An arginine on a strand of the target, its long side chain tipped with a positive charge, was the landmark of this site. The target was a phage protein from Paenibacillus, possibly a single domain of it, and the binder was a nanobody. Every structure and binding outcome described here was predicted by a model, and none was measured.

Target sequence: MPLIYHFDPEQVRIRETVNEEDVEFELTFLQNESLFSNMREVQKKFEDNDVYTDVLFYLNQDQERQYRIIVRKDFYDDFLLALMKYRIVNKLEWVD

Starting nanobody: QVQLQESGGGLEQAGDSLRLSCAASGLDDFNYGMGWFRQAPGKEREFVAYIQWSRGITYYTNSVKGRFTISRDNAKNTVYLQMNSLKPEDTAVYYCARSNVNSDEFPEDEINYWGQGTQVTVSS

In silico complex, binder last:
């Protein structure tokens, strides 16, 4: 049962692609500079330590306010919790 | 290995209702897009309905809006298509579909797994 997330589609567009070993997220921030800044905090959480070496962040230089994140499957829930902590998503729930 | 098994197809009269089921097996604990396509004789396969896992939002092709309802039972890994007010033009083979992409779109070229299809026939 995956952890599911909710977000305001007028503020962020989220696309995820499930691969064999990882999940690729594309987050596009729509005219909300504060929410885009919060994504930098998510990035710091994963990059400023040696624990989360399998969560990779790429900022798209050709497209305004787009992140591409590659998340190993065993860090999937950790990534969603960070999105919640920094208010990128606004609700998490388990599906029964 | 992911397998999709449709059931519930059959012969109905115009105006009747029918519920299709699609049981998925081999799924892991990730968010997948699931939905339905259909193919009438001599036509290309067309999108019918999609339920977005992460937000539970539903999408429908225009010709079925207000008549068909897609839903899912995550505990059973099953997606349903409730088809009300059936019309002869709903006659088709209905295919359950799964995409590894969870987004606000469900294009046919992103579908990774197809069921074998279930025949729905609506007589006038």

Residues are numbered sequentially along each chain, without an antibody numbering scheme. The landmark, target R15, lay in a strand running from R13 to V18. The nanobody's CDR3 loop followed this strand, making backbone hydrogen bonds and salt bridges. CDR1 reached target V18, K73 and the helical Y76, while CDR2 met the target's N-terminal segment. Each candidate was made by mutating the best design so far, the incumbent, and was compared with it.

The first candidate carried N102I in CDR3, where the asparagine had made a backbone-to-backbone hydrogen bond with target E16. Computed binding went up, and N102I was kept. Isoleucine preserved the bond and also packed against E16, probably using the nonpolar stem of the glutamate. Elsewhere, binder D29 lost its hydrogen bond to target M1, and binder N31 left target P2 and Y76 to bond with E16.

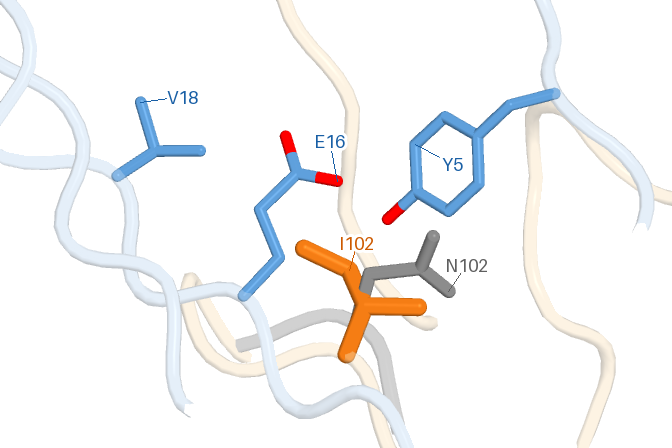
N102I near target Y5, E16 and V18, with the old side chain gray, the new one orange and target residues blue. In every panel, a dashed line is a polar contact in that particular model; only those that persist from model to model count as bonds in the text.

Next, F30I in CDR1 was paired with the reversion I102N. F30 had rested against target V18, V23, K73 and Y76, and I102 against E16. Computed binding fell sharply, and the model could not place the nanobody reliably. This candidate differed from the starting design only by F30I, which suggested that a short, branched side chain was a poor substitute for the broad ring.

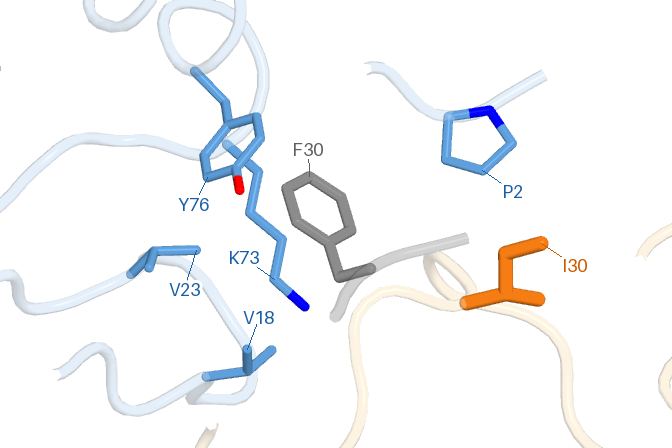
F30I with target P2, V18, V23, K73 and Y76.

N100Q lengthened a CDR3 residue whose backbone had hydrogen-bonded to that of target V18. Computed binding went down. Glutamine made the same bond, so the contacts did not explain the loss.

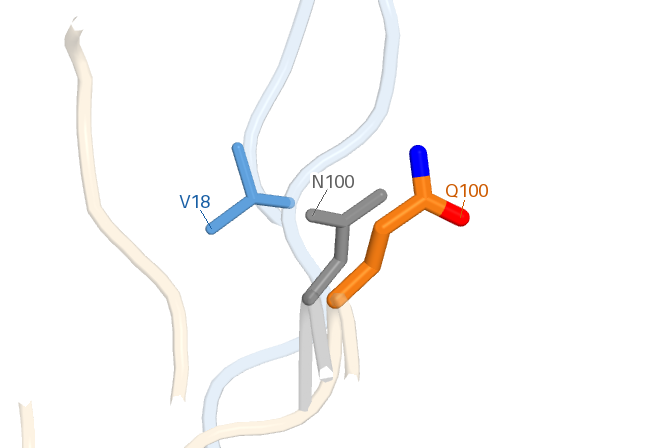
N100Q beside target V18.

With F30L, leucine replaced the ring that had touched target V18, V23, K73 and Y76. The result was a drop in computed binding. Leucine reached V18 and K73 but missed the other two, so it probably covered too little of the patch.

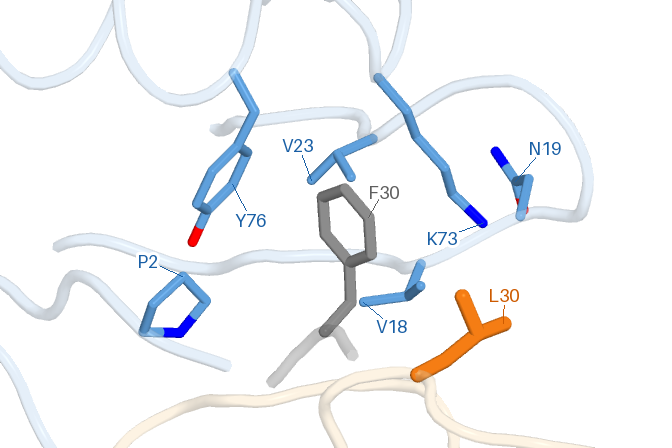
F30L among target P2, V18, N19, V23, K73 and Y76.

V101E put a negative charge where CDR3's valine had packed against target R15 and T17. Computed binding went far down, and no dependable pose emerged. A nearby arginine can make glutamate look attractive, but this position probably needed a compact nonpolar group. Valine also favors the extended backbone used in strand pairing.

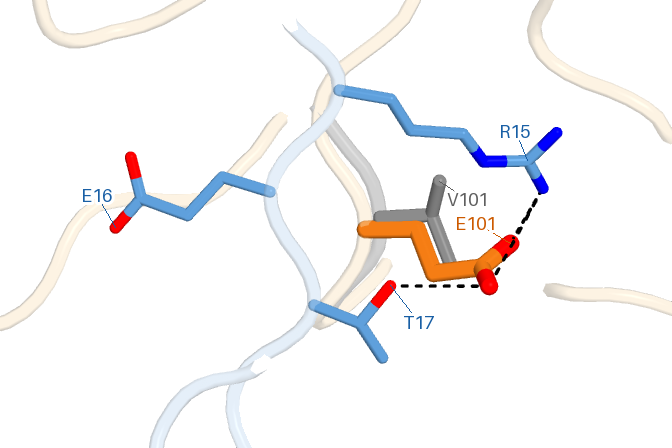
V101E alongside target R15, E16 and T17.

In CDR2, S54T added a methyl group to a serine that lay against target I4 in the incumbent. Computed binding held about level, and the mutation was not kept. Threonine touched target P2 as well as I4, but the added contact apparently counted for little.

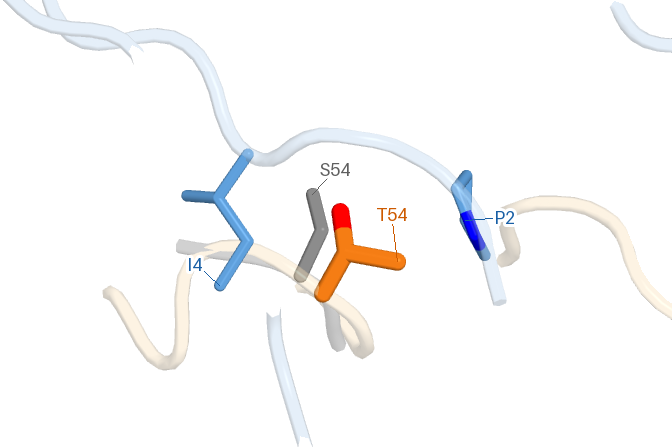
S54T next to target P2 and I4.

F30S and N31R came together in CDR1, replacing the ring on the patch around target V18 and the asparagine bonded to target E16. This candidate lowered computed binding. S30 only grazed target P2, while R31 settled against V18 and Y76. Binder D29 gained a salt bridge to target K73, and binder S54 lost target I4. Removing the ring was a plausible cost, given the earlier mutations there, but the two effects could not be separated.

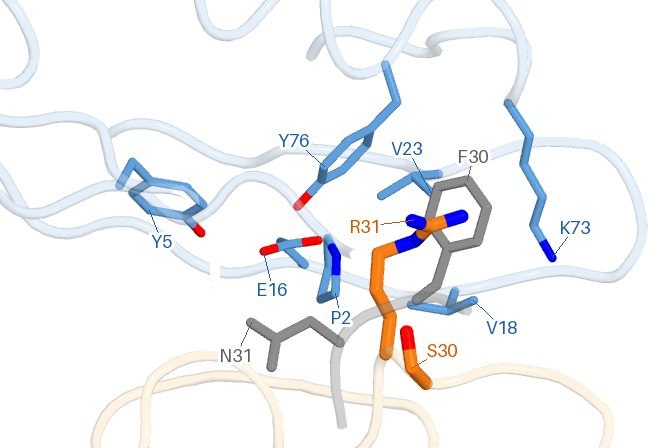
F30S and N31R with target P2, Y5, E16, V18, V23, K73 and Y76.

Another pair, N31W and I102Y, introduced aromatic rings at two positions that had contacted target E16, the first by a hydrogen bond and the second by both backbone bonding and packing. Computed binding dropped steeply, leaving no trustworthy pose. Crowding was a possible cause, though either ring or both could have been responsible.

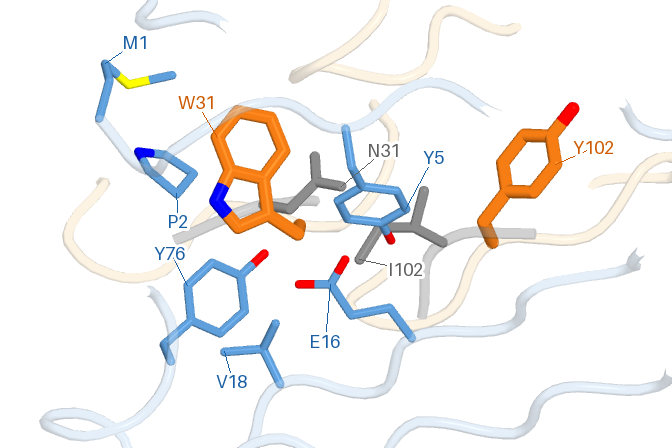
N31W and I102Y laid onto the earlier design's pose, with target M1, P2, Y5, E16, V18 and Y76.

N31S was then combined with S54T, altering the binder's hydrogen-bond partner for target E16 and its contact with target I4. Computed binding went down a long way. S31 merely brushed target V18, and T54 had only faint contact with P2, I4 and V95. Because S54T alone had been neutral, suspicion fell on N31S, whose side chain may have been too short to hold a polar partner.

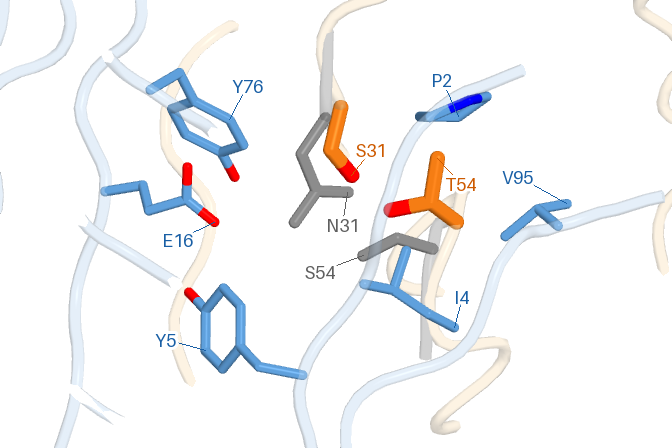
N31S and S54T with target P2, I4, Y5, E16, Y76 and V95.

N31F, by itself, exchanged the amide bonded to target E16 for a phenyl ring. A large fall in computed binding followed, and the model found no convincing placement. Taken with the serine and tryptophan candidates, this suggested that position 31 needed a polar group with enough reach and tolerated rigid bulk poorly.

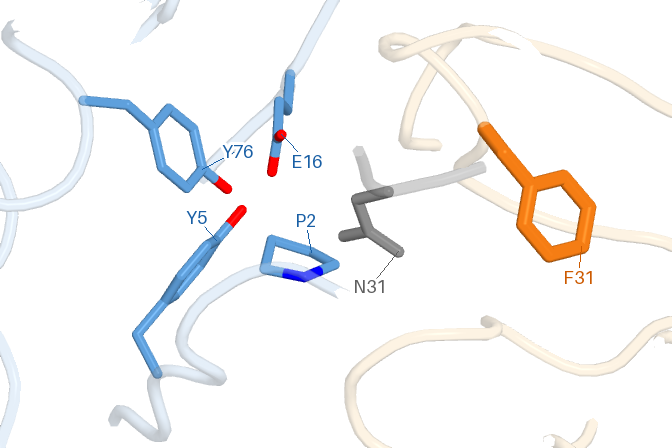
N31F laid onto the earlier design's pose, near target P2, Y5, E16 and Y76.

The next candidate joined N31R to S54L, again replacing the residues that met target E16 and I4. Computed binding rose, and both mutations entered the incumbent. R31 packed against target V18 and Y76 and hydrogen-bonded to Y76 and the backbone of L3. L54 lay against target P2 and I4. Binder D29 gained a salt bridge to target K73, while binder F30 withdrew from V18, V23 and K73.

Arginine's flexible stem and polar tip seemed suited to this mixed surface, where it may have taken over part of F30's role, and leucine matched its two nonpolar neighbors. Neither mutation was tested alone, so the credit belonged to the pair.

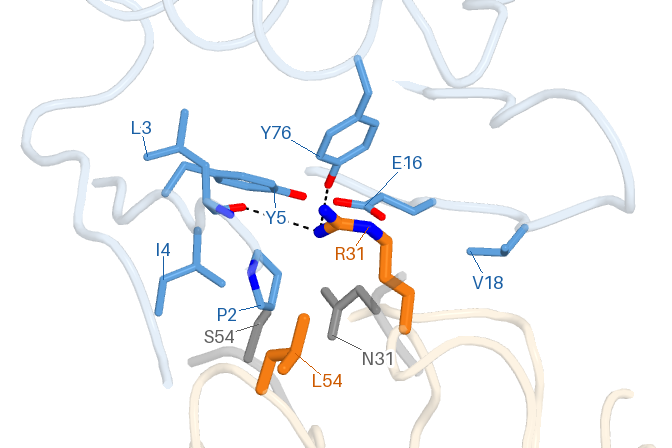
N31R and S54L with target P2, L3, I4, Y5, E16, V18 and Y76.

E110D shortened the CDR3 glutamate that formed a salt bridge with target R15. Down went computed binding. Aspartate still made the bridge, so the contacts gave no clear reason, although its shorter reach may have strained the geometry.

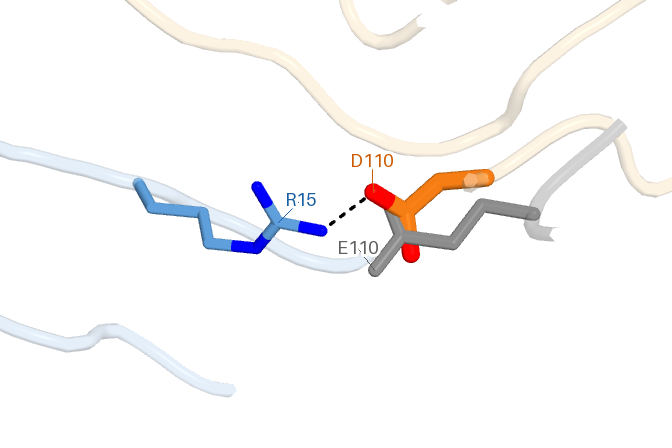
E110D facing target R15.

V101L enlarged the valine lying against target R15 and T17 while keeping it nonpolar. Computed binding declined. Leucine retained R15 but lost T17, and binder E110 lost its salt bridge to R15. As the glutamate candidate had hinted, valine's compact shape seemed to matter, perhaps by leaving the arginine positioned for its acidic partner.

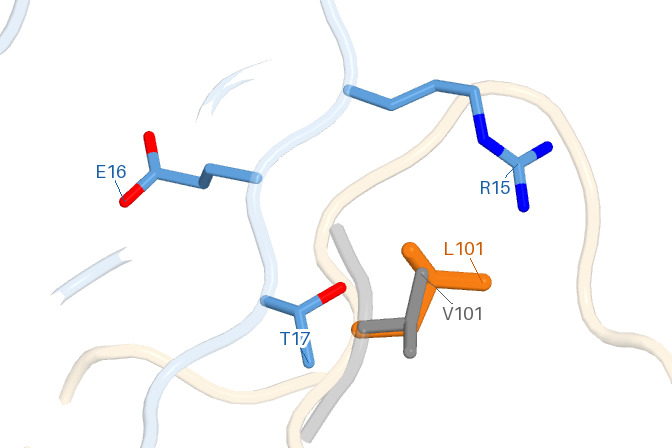
V101L alongside target R15, E16 and T17.

S103A removed the hydroxyl from a CDR3 serine packed against target R15. This time computed binding went up, and the candidate became the incumbent. Alanine kept the contact, and neighboring binder D104 now packed against target R13 in addition to forming its salt bridge. The hydroxyl had no evident hydrogen-bond partner on the target, so a plain methyl may have been easier to bury.

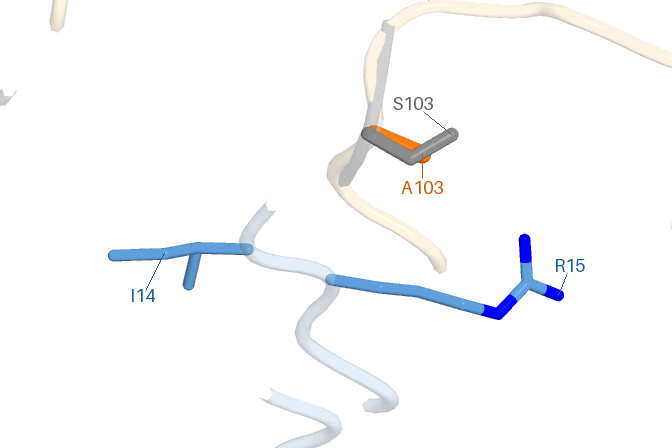
S103A near target I14 and R15.

N100D swapped an amide for a similarly sized acid at the residue backbone-bonded to target V18. Computed binding fell heavily. The bond survived, but binder A103 lost its packing on target R15, as did binder D104 on R13. Since glutamine had also fared worse, asparagine's combination of length and neutrality may have helped shape the loop.

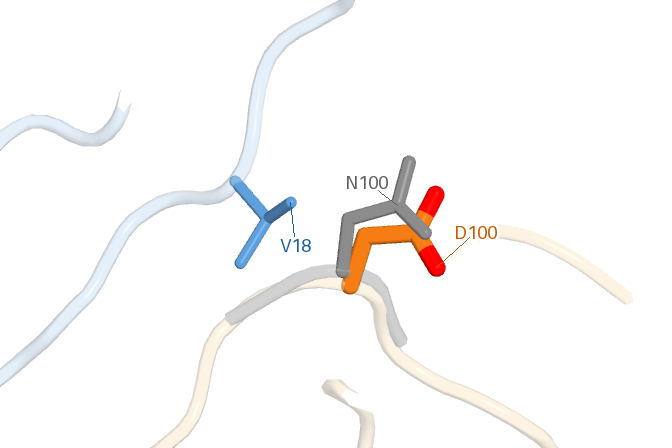
N100D beside target V18.

D104V made a nonpolar residue of the aspartate that had packed against target R13 and paired with its charge. Computed binding went down sharply, with no reliable pose to inspect. Losing the salt bridge was the likely cause, even though binder E105, R13's other partner, was still in the sequence.

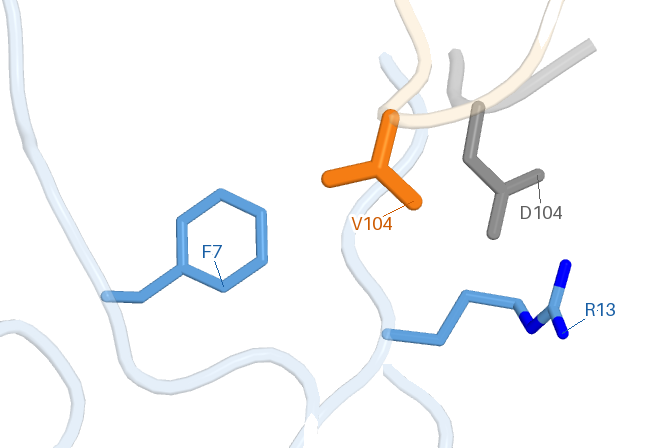
D104V with target F7 and R13.

D104E and E110Q together changed partners of both arginines: the aspartate packed and salt-bridged to target R13, and the glutamate bridged to target R15. Computed binding decreased. E104 kept the bridge without the packing, and Q110 offered R15 only a neutral hydrogen bond. Binder N100 gained packing and another hydrogen bond with target V18, evidently too little to compensate. Either mutation could have caused the decline.

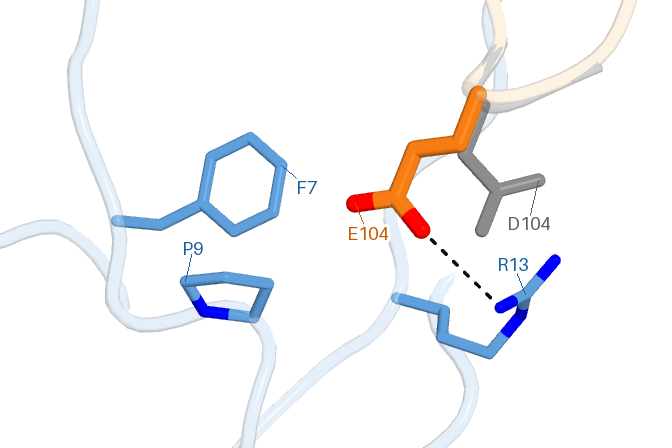
D104E with target F7, P9 and R13.

R31T and E110S shortened two long, charged side chains. R31 had packed against target V18 and Y76 and hydrogen-bonded to Y76, while E110 had paired with target R15. The loss in computed binding was large. T31 scarcely reached target E16 and V18, and S110 had no lasting contact. Binder D104 also lost its packing on target R13, though binder N100 added a hydrogen bond to V18's backbone. Both new residues were probably too short, but their shares of the loss were unknown.

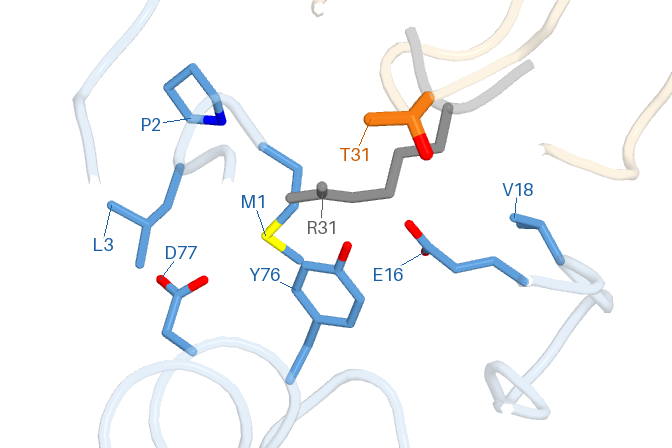
R31T with target M1, P2, L3, E16, V18, Y76 and D77.

D104N removed the charge while preserving the shape of the aspartate packed and salt-bridged to target R13. Computed binding went down. Asparagine made only glancing contact with R13, which supported the inference that the charge held this pair together. The loss was smaller than with valine, perhaps because the side chain remained polar.

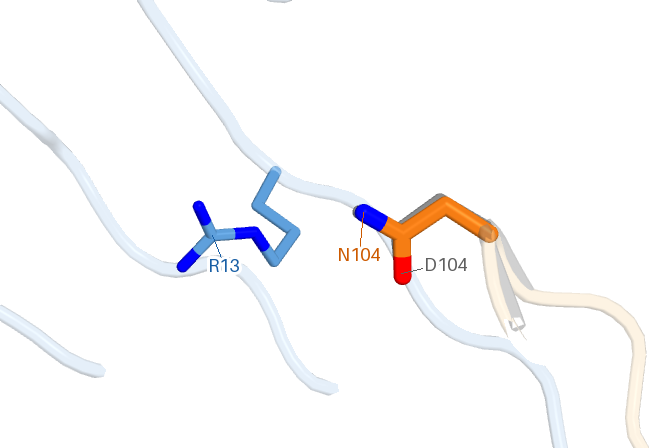
D104N facing target R13.

The best design overall was the S103A candidate, carrying N31R, S54L, N102I and S103A. Its computed binding was far above that of the starting nanobody, and its interface was predicted with confidence.

Final nanobody: QVQLQESGGGLEQAGDSLRLSCAASGLDDFRYGMGWFRQAPGKEREFVAYIQWLRGITYYTNSVKGRFTISRDNAKNTVYLQMNSLKPEDTAVYYCARSNVIADEFPEDEINYWGQGTQVTVSS

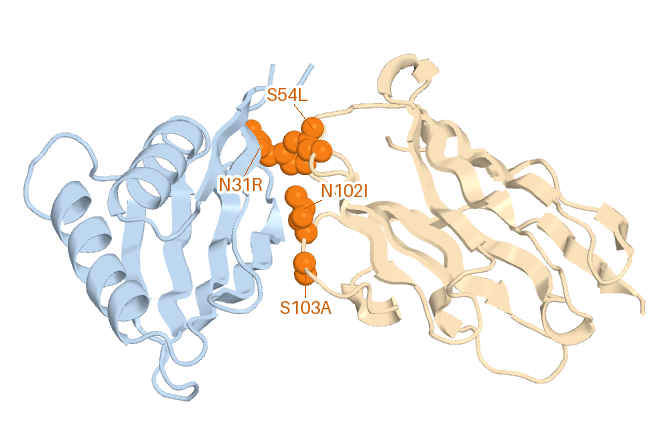
The whole final complex, with the target pale blue, the binder pale orange and side chains that differ from the start shown as orange spheres.

What the predictions favored above all was a CDR3 fitted closely to the target strand from R13 to V18. Binder N100 and I102 supplied backbone hydrogen bonds to V18 and E16, with asparagine preferred at 100 and isoleucine adding packing at 102. Compact nonpolar side chains suited the positions against target R15: valine at 101, which also met T17, and alanine at 103. The arginines called for acidic partners, with binder D104 and E105 on R13 and the full length of E110 on R15.

Beside that strand, the predictions favored the pairing of a long, flexible, hydrogen-bonding R31 on target V18 and Y76 with a nonpolar L54 on target P2 and I4. Binder R55, never mutated, packed and hydrogen-bonded with target Y5 and formed a salt bridge with E16. Binder F30 was absent from the final contacts, although every earlier candidate that replaced it had lost computed binding.

The predictions argued against acids at binder positions 100 and 101, longer side chains at either, aromatic or very short residues at 31, and removing the charge at 104 or the reach at 110. Against this target, even conservative mutations that kept a hydrogen bond or salt bridge could lower computed binding.